# Antibody Fv substitutions against the flagellar protein FliT

The site on FliT, a flagellar protein from Pseudomonadota, posed a problem of mixed chemistry. Its largely helical surface set arginines and glutamates close to leucines and alanines, so an antibody had to cover nonpolar patches without stranding the charges beside them. All structures and binding effects described here were computed, not measured, and may be mistaken.

Target sequence: MTSNEMLSTYEALSELTSTMLAAARQGEWDEVASLEARCRDHIGNLQQSGPIALDEREQRAKIAIVRAILQNDARIRALAEPRLHELQQRLSHTRQGQRGMKAYHAHRL

Starting Fv: VH: EVQLVQSGAEVKKPGASVKVSCKASGYTRTGYFVYWVRQAPGQGLEWIGEIFTQDGETNFNEKFKSRATLTVDTSTSTAYLELSSLRSEDTAVYYCARLNQETYWGQGTLVTVSS VL: DIQMTQSPSSLSASVGDRVTITCKASQNIRKSLAWFQQKPGKAPKGLIRSANRLESGVPSRFSGSGSGTDFTLTISSLQPEDFATYYCQQLLESPYTFGQGTKVEIK

The two are predicted to dock like this:
Amino acid sequence: MTSNEMLSTYEALSELTSTMLAAARQGEWDEVASLEARCRDHIGNLQQSGPIALDEREQRAKIAIVRAILQNDARIRALAEPRLHELQQRLSHTRQGQRGMKAYHAHRL
Amino acid sequence: EVQLVQSGAEVKKPGASVKVSCKASGYTRTGYFVYWVRQAPGQGLEWIGEIFTQDGETNFNEKFKSRATLTVDTSTSTAYLELSSLRSEDTAVYYCARLNQETYWGQGTLVTVSS
Amino acid sequence: DIQMTQSPSSLSASVGDRVTITCKASQNIRKSLAWFQQKPGKAPKGLIRSANRLESGVPSRFSGSGSGTDFTLTISSLQPEDFATYYCQQLLESPYTFGQGTKVEIK
């Protein structure tokens, strides 16, 4: 992988995570998951690449792109938290129901 | 359920500043975007800017960037818009909003700037 | 900046009519479009997100369609309470611009 190919891959990741954030703003979590899968492909390509020398300009560009990706990821995670909280409440209710059934069955013994 | 409650109407002279508050209640323990939008009398909606409550980072419509300040007090779940160097054309109703799976709007704050 | 153009700017219709409002983006915004209803003296109310998904509590006579640059809000059978101004907003990239609005009047 050349330095140009590496930077293009980071730019594609940045574009994907920006699109993911736009989807997350609107609660389109199936779309976020689909876009995340595409991000994994690009991440895999970067991980298979060996060390690549970047000049000072290229290094600054990479750092800026990575910061944008990480900020978008953190925001997507924060926006997802209410959905996770709702699911945790539903699971807690289901476990309370199952615990009630277990206590009933235990009492029969 | 999220509710956004804004501060009351303001009357200002040209050159002054105004600070509008927007208090969120309900599920507010995570980061979210608070948008600010204004509407001049008889006009459409104009997006001013946004703040992400978790990191405090802001993003502005360039038109307002030099005069607008957005802040958040996380301990009270209150967002603020401060607009400086007011002009008569800044007379508008100012709204805060939160867009996620559903859209929540504050009730609006009328700011009147008169000479 | 992404410009959003609505048409018509106003319309008059009778109760029971099918009403169609369009919104055009100056560039591809995928499905990152919301529709809002605003009654006089009130804050806007969300109707549609992601171009075609009804927000909770919105009557099923409202529907949205489109992707890319061309979007439509449809009211299948206009009701008296639908008298309002309707706005689209793109949510793809900042600044998150609105259309100029469409005023719907009931005869």

Numbering runs sequentially along each chain and follows no antibody scheme. Antibody residues are marked VH or VL. In the starting model, VH Glu50 formed a salt bridge with FliT Arg25, and VH Asp55 with FliT Arg75. VH Phe33 and Phe52 lay against the helices, while VL CDR-L2 met FliT Gln26 and Glu28. Each round was made on, and compared with, the best design so far, called the baseline.

## 1. VL Tyr96 to Leu

Grafting VL Tyr96 to Leu onto the starting design improved its predicted grip on FliT. The CDR-L3 tyrosine had rested against FliT Arg25 and hydrogen-bonded to it, whereas leucine only grazed it. Elsewhere, VH Gln101 gained a backbone-to-backbone hydrogen bond with Arg25, and VL Arg30 met FliT Thr19. Removing the ring may have let the neighbouring loops settle more favourably. Leu96 entered the baseline.

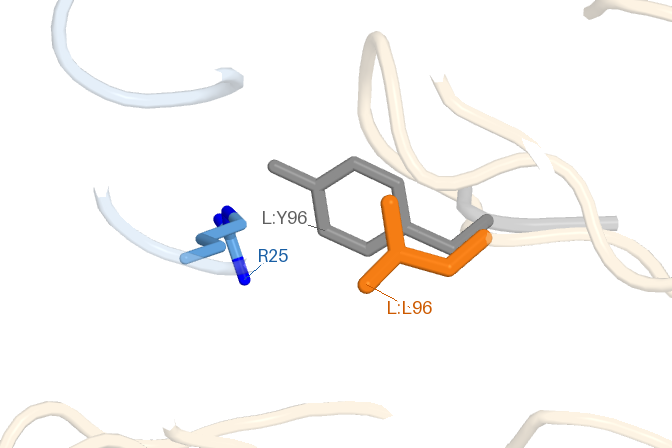
VL Tyr96 to Leu beside FliT Arg25, with the old side chain in gray, the new one in orange and target residues in blue. Here and below, any dashes link polar atoms that lie close in one sampled model; the text follows the consensus of the predictions, so the two can differ.

## 2. VH Asn100 to Asp

With VH Asn100 changed to Asp, the Fv was predicted to bind about as before. The CDR-H3 asparagine had been only marginally in contact with FliT Arg25 and Leu79, while aspartate formed a salt bridge with Arg25. VH Gln101 gained hydrogen bonds to the target backbone, but VL Arg49 lost its bonds to FliT Gln26 and Glu28. Gains and losses apparently cancelled, and Asn100 stayed.

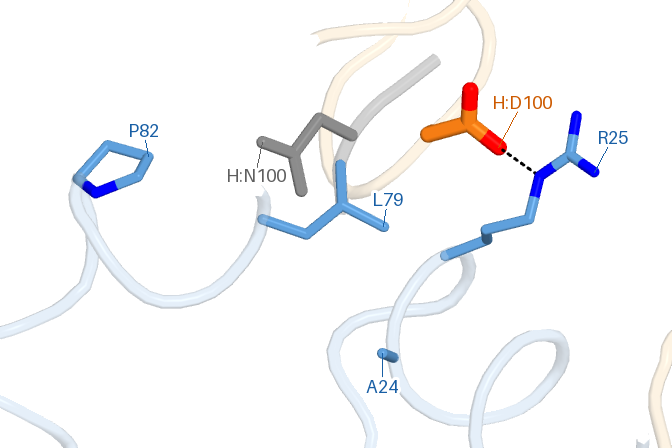
VH Asn100 to Asp, with FliT Ala24, Arg25, Leu79 and Pro82.

## 3. VH Val34 to Ile

Predicted affinity after VH Val34 to Ile was essentially unaltered. Neither side chain at this CDR-H1 position made lasting contact with FliT, so the extra methylene group had no target surface to cover. The baseline kept valine.

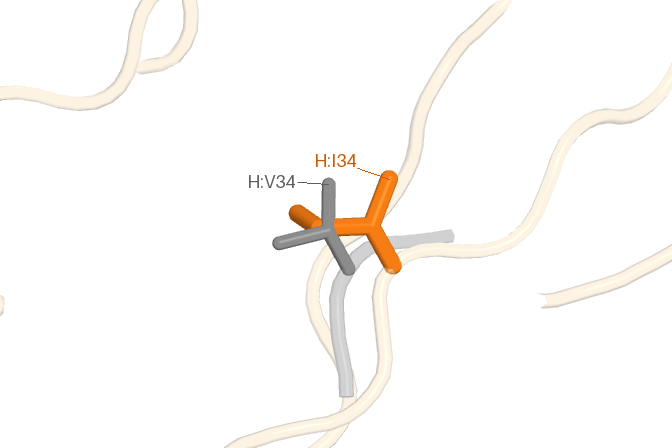
VH Val34 to Ile, with no target residue near enough to be drawn.

## 4. VH Glu57 to Gly

When the Fv took on VH Glu57 to Gly, its modelled engagement with FliT was enhanced. The CDR-H2 glutamate had brushed FliT Gln71 and Arg75 without forming a salt bridge, and glycine retained only a faint contact with Arg75. The contacts did not explain the gain, though glycine may have suited the shape of the loop. Gly57 was carried forward.

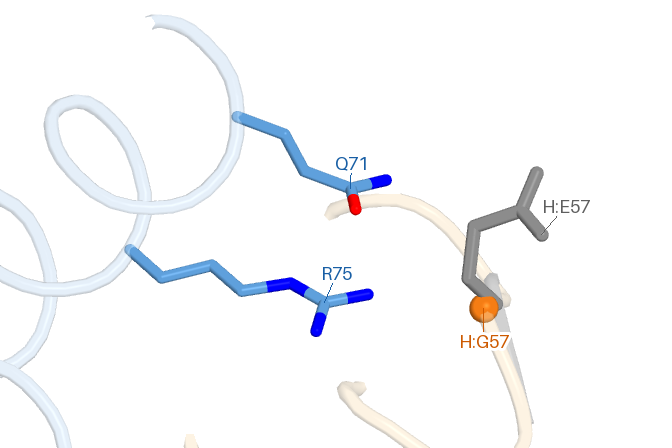
VH Glu57 to Gly, with FliT Gln71 and Arg75.

## 5. VH Phe52 to Trp and VH Gly57 to Asn

As a result of VH Phe52 to Trp together with VH Gly57 to Asn, predicted affinity fell. Tryptophan covered the same FliT residues as phenylalanine had: Arg75, Ala78 and Leu79. Asparagine, like the earlier glutamate, skimmed Gln71 and Arg75. These CDR-H2 substitutions thus added bulk without a substantial new contact, but the cost could not be assigned to either alone. Both were dropped.

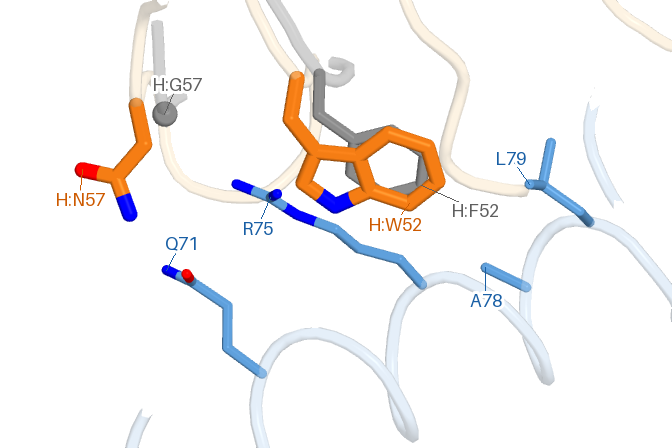
VH Phe52 to Trp and VH Gly57 to Asn, with FliT Gln71, Arg75, Ala78 and Leu79.

## 6. VH Leu99 to Asp

Grafting VH Leu99 to Asp onto the baseline left its computed grip about unchanged. In CDR-H3, a nonpolar contact with FliT Arg25 became a salt bridge, and VH Gln101 gained a hydrogen bond and close contact with FliT Trp29. However, VL Arg49 let go of FliT Gln26 and Glu28, and VL Arg53 no longer lay against Glu28. The light chain's losses may have offset the new charge pair. The substitution was not adopted in this round.

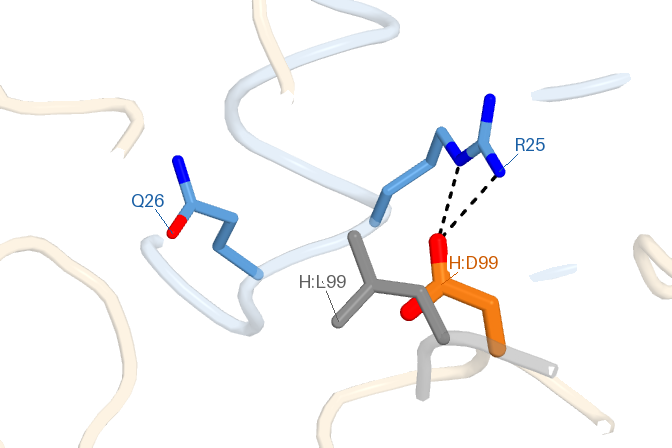
VH Leu99 to Asp, with FliT Arg25 and Gln26.

## 7. VL Leu33 to Gln

Carrying VL Leu33 to Gln, the Fv was expected to bind much as before. A slight contact between this CDR-L1 position and FliT Gln26 became a hydrogen bond. That bond came from the antibody's backbone, so it made no direct use of the new amide side chain. Leucine was retained.

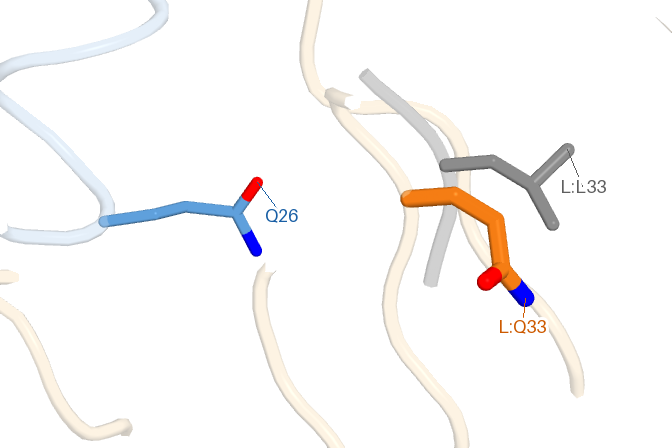
VL Leu33 to Gln, with FliT Gln26.

## 8. VL Leu92 to His

VL Leu92 to His left predicted affinity at about the same level. Both residues at this CDR-L3 position only just reached FliT Ala22, whose methyl side chain offered the imidazole no polar partner. The baseline did not change.

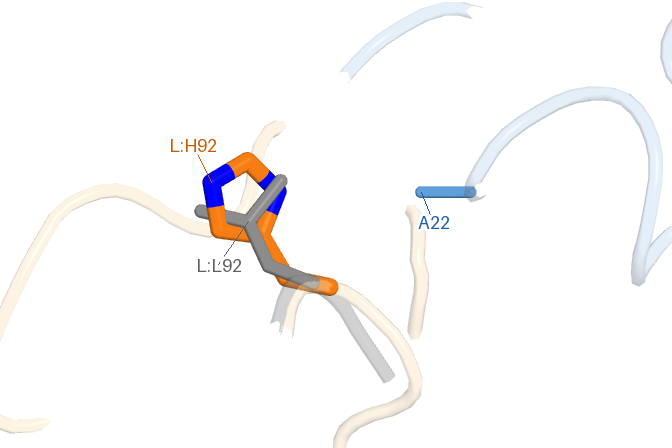
VL Leu92 to His, with FliT Ala22.

## 9. VH Tyr32 to Val

With VH Tyr32 replaced by Val, modelled engagement was preserved. The CDR-H1 tyrosine had made only glancing contact with FliT Leu79, and valine did likewise, suggesting that the ring contributed little to the interface. With nothing gained, Tyr32 remained.

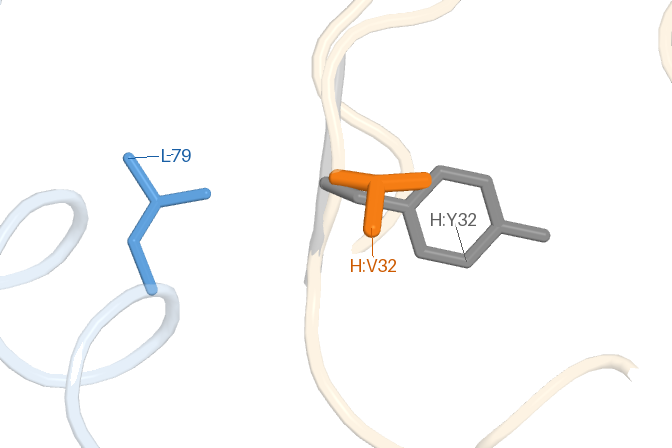
VH Tyr32 to Val, with FliT Leu79.

## 10. VL Arg53 to Ser

Predicted affinity was neither gained nor lost to any clear degree through VL Arg53 to Ser. The CDR-L2 arginine had lain against FliT Glu28 in a salt bridge, which serine was too short and uncharged to maintain. Meanwhile VH Thr30 gained a hydrogen bond to FliT Glu81, and VH Tyr35 to FliT Arg25. Either these compensated or the bridge had been worth little. Arginine stayed.

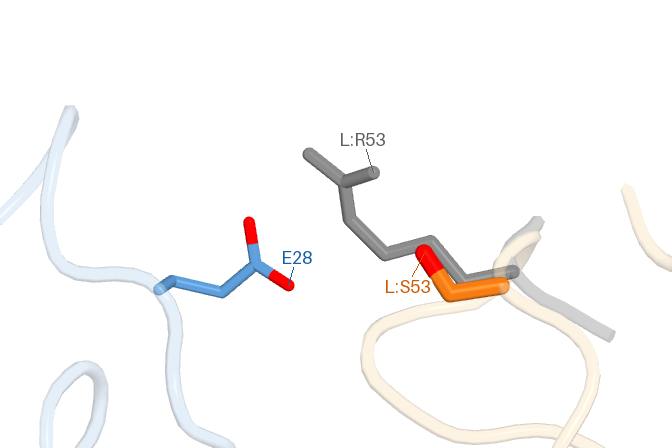
VL Arg53 to Ser, with FliT Glu28.

## 11. VH Glu50 to Trp

Grafting VH Glu50 to Trp onto the baseline greatly loosened its predicted grip. The CDR-H2 glutamate's salt bridge with FliT Arg25 disappeared, and the indole leaned on FliT Arg75 instead. VH Leu99 and Gln101 also lost their contacts with Arg25. New hydrogen bonds to that arginine from VH Tyr35 and the VL Leu91 backbone did not make up the difference. Lost charge pairing and added bulk probably both disturbed its pocket. Glu50 was kept.

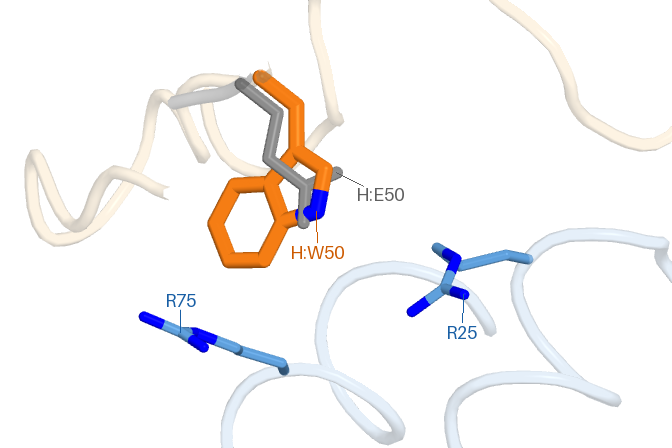
VH Glu50 to Trp, with FliT Arg25 and Arg75.

## 12. VL Ser50 to Ala

After VL Ser50 to Ala, the Fv was computed to bind about as readily as the baseline. The CDR-L2 serine had hydrogen-bonded to FliT Glu28. Alanine gave up that bond but sat against both Glu28 and Gln26, so a small side chain seemed sufficient, with or without a hydroxyl. Serine was left in place.

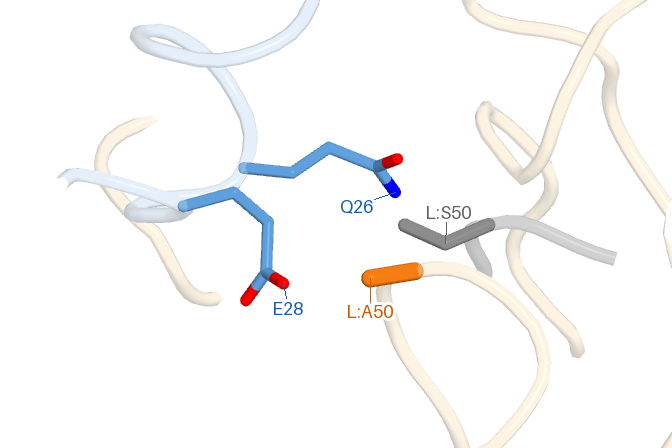
VL Ser50 to Ala, with FliT Gln26 and Glu28.

## 13. VH Thr53 to Ser and VH Leu99 to Asp

Predicted affinity for VH Thr53 to Ser combined with VH Leu99 to Asp was improved. Position 53, in CDR-H2, had no persistent target contact before or after. As in round 6, Asp99 formed a salt bridge with FliT Arg25, VH Gln101 engaged FliT Trp29, and VL Arg49 lost its bonds to FliT Gln26 and Glu28. This time VH Asn100 also hydrogen-bonded to the backbone of FliT Leu79.

Since Asp99 alone had been neutral on the same baseline, Ser53 appeared to contribute, perhaps by letting the loops adjust. It was never tried alone, so its dependence on Asp99 remained unknown. Both substitutions joined the baseline.

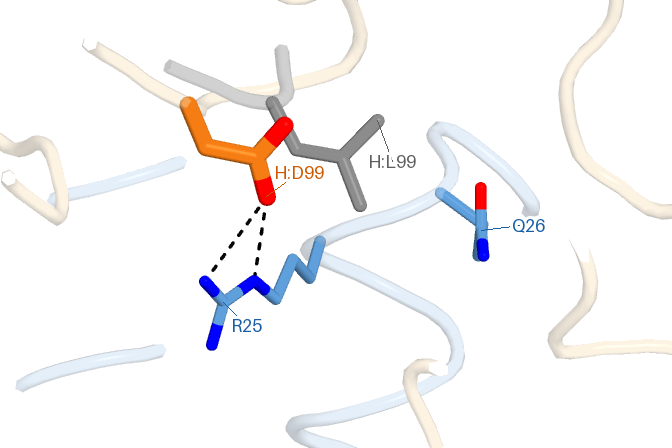
VH Leu99 to Asp, with FliT Arg25 and Gln26.

## 14. VH Asp99 to Leu and VL Arg53 to Lys

When the Fv took on VH Asp99 to Leu and VL Arg53 to Lys, its modelled engagement was impaired. Leucine returned to a nonpolar contact with FliT Arg25. Lysine kept the salt bridge to FliT Glu28 but lacked arginine's hydrogen bond to the FliT Gln26 backbone. VH Asn100 lost its hold on FliT Leu79 and VH Gln101 its bond to FliT Trp29, although CDR-H1 gained hydrogen bonds. The earlier tolerance of serine at VL 53 made the loss of Asp99 the likelier cause, but the substitutions were not separated. Neither was kept.

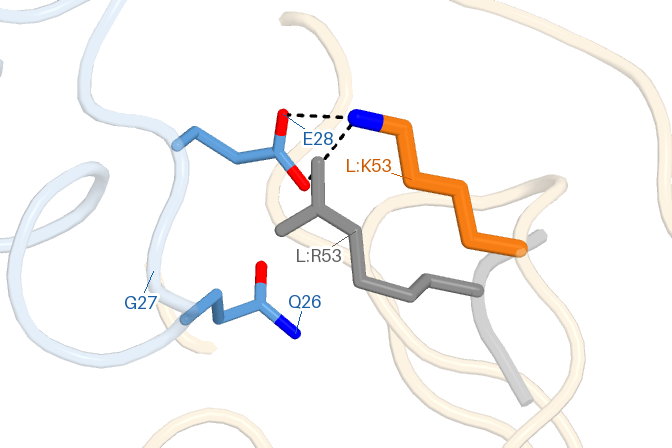
VL Arg53 to Lys, with FliT Gln26, Gly27 and Glu28.

## 15. VH Arg29 to Trp

As a result of VH Arg29 to Trp, predicted affinity was reduced. Both CDR-H1 side chains rested on FliT Pro82. In CDR-H3, however, VH Asn100 and Gln101 lost their hydrogen bonds to the FliT Leu79 backbone, and Gln101 no longer lay against FliT Trp29. The rigid indole may have shifted the Fv enough to disturb that loop. Arg29 was retained.

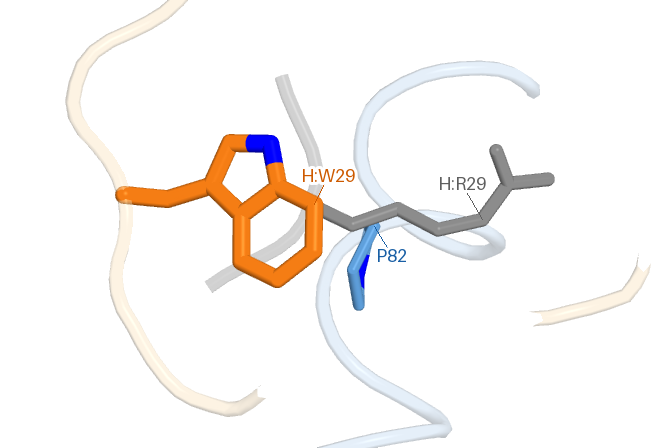
VH Arg29 to Trp beside FliT Pro82, with the old binder overlaid on the new pose.

## The resulting design

The best design was that of round 13, carrying VH Thr53 to Ser, Glu57 to Gly and Leu99 to Asp, plus VL Tyr96 to Leu. It was predicted to bind far better than the starting Fv, and its interface was modelled with confidence.

Final Fv: VH: EVQLVQSGAEVKKPGASVKVSCKASGYTRTGYFVYWVRQAPGQGLEWIGEIFSQDGGTNFNEKFKSRATLTVDTSTSTAYLELSSLRSEDTAVYYCARDNQETYWGQGTLVTVSS VL: DIQMTQSPSSLSASVGDRVTITCKASQNIRKSLAWFQQKPGKAPKGLIRSANRLESGVPSRFSGSGSGTDFTLTISSLQPEDFATYYCQQLLESPLTFGQGTKVEIK

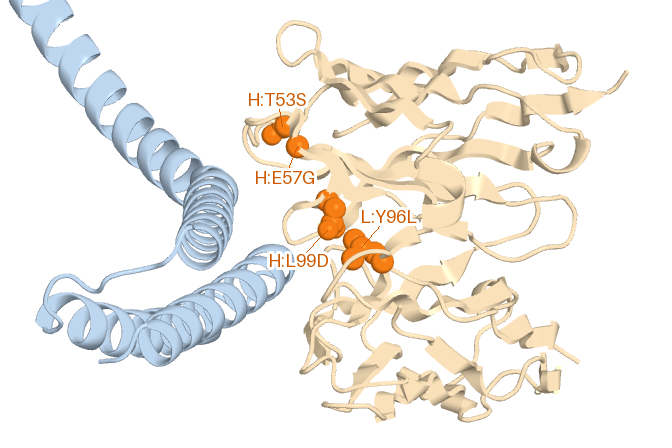
The whole final complex, with FliT in pale blue, the Fv in pale orange and side chains that differ from the start as orange spheres.

## What the predictions favoured

The predictions favoured an acidic pocket for FliT Arg25, built from VH Glu50 and Asp99 with VH Phe33 alongside. Asp99 was part of a gain only in company with VH Ser53, and a new salt bridge alone, from VH 99 or 100, brought no clear benefit. Leucine was preferred to tyrosine at neighbouring VL 96.

Along FliT Arg75 to Pro82, the favoured design used an aromatic at VH Phe52, an acid at VH Asp55 and a flexible side chain at VH Arg29, with glycine at VH 57. The polar VH Asn100 and Gln101 bonded to the FliT Leu79 backbone, and Gln101 also held FliT Trp29. VL Arg49, Ser50 and Arg53 met the target around Gln26 and Glu28, where the latter two positions each tolerated losing a polar bond.

The predictions argued most strongly against replacing VH Glu50 with a bulky, uncharged residue. They also disfavoured tryptophan at VH 29, and tryptophan at VH 52 paired with asparagine at VH 57. Substitutions at VH 32 and 34 or VL 33 and 92 offered little either way.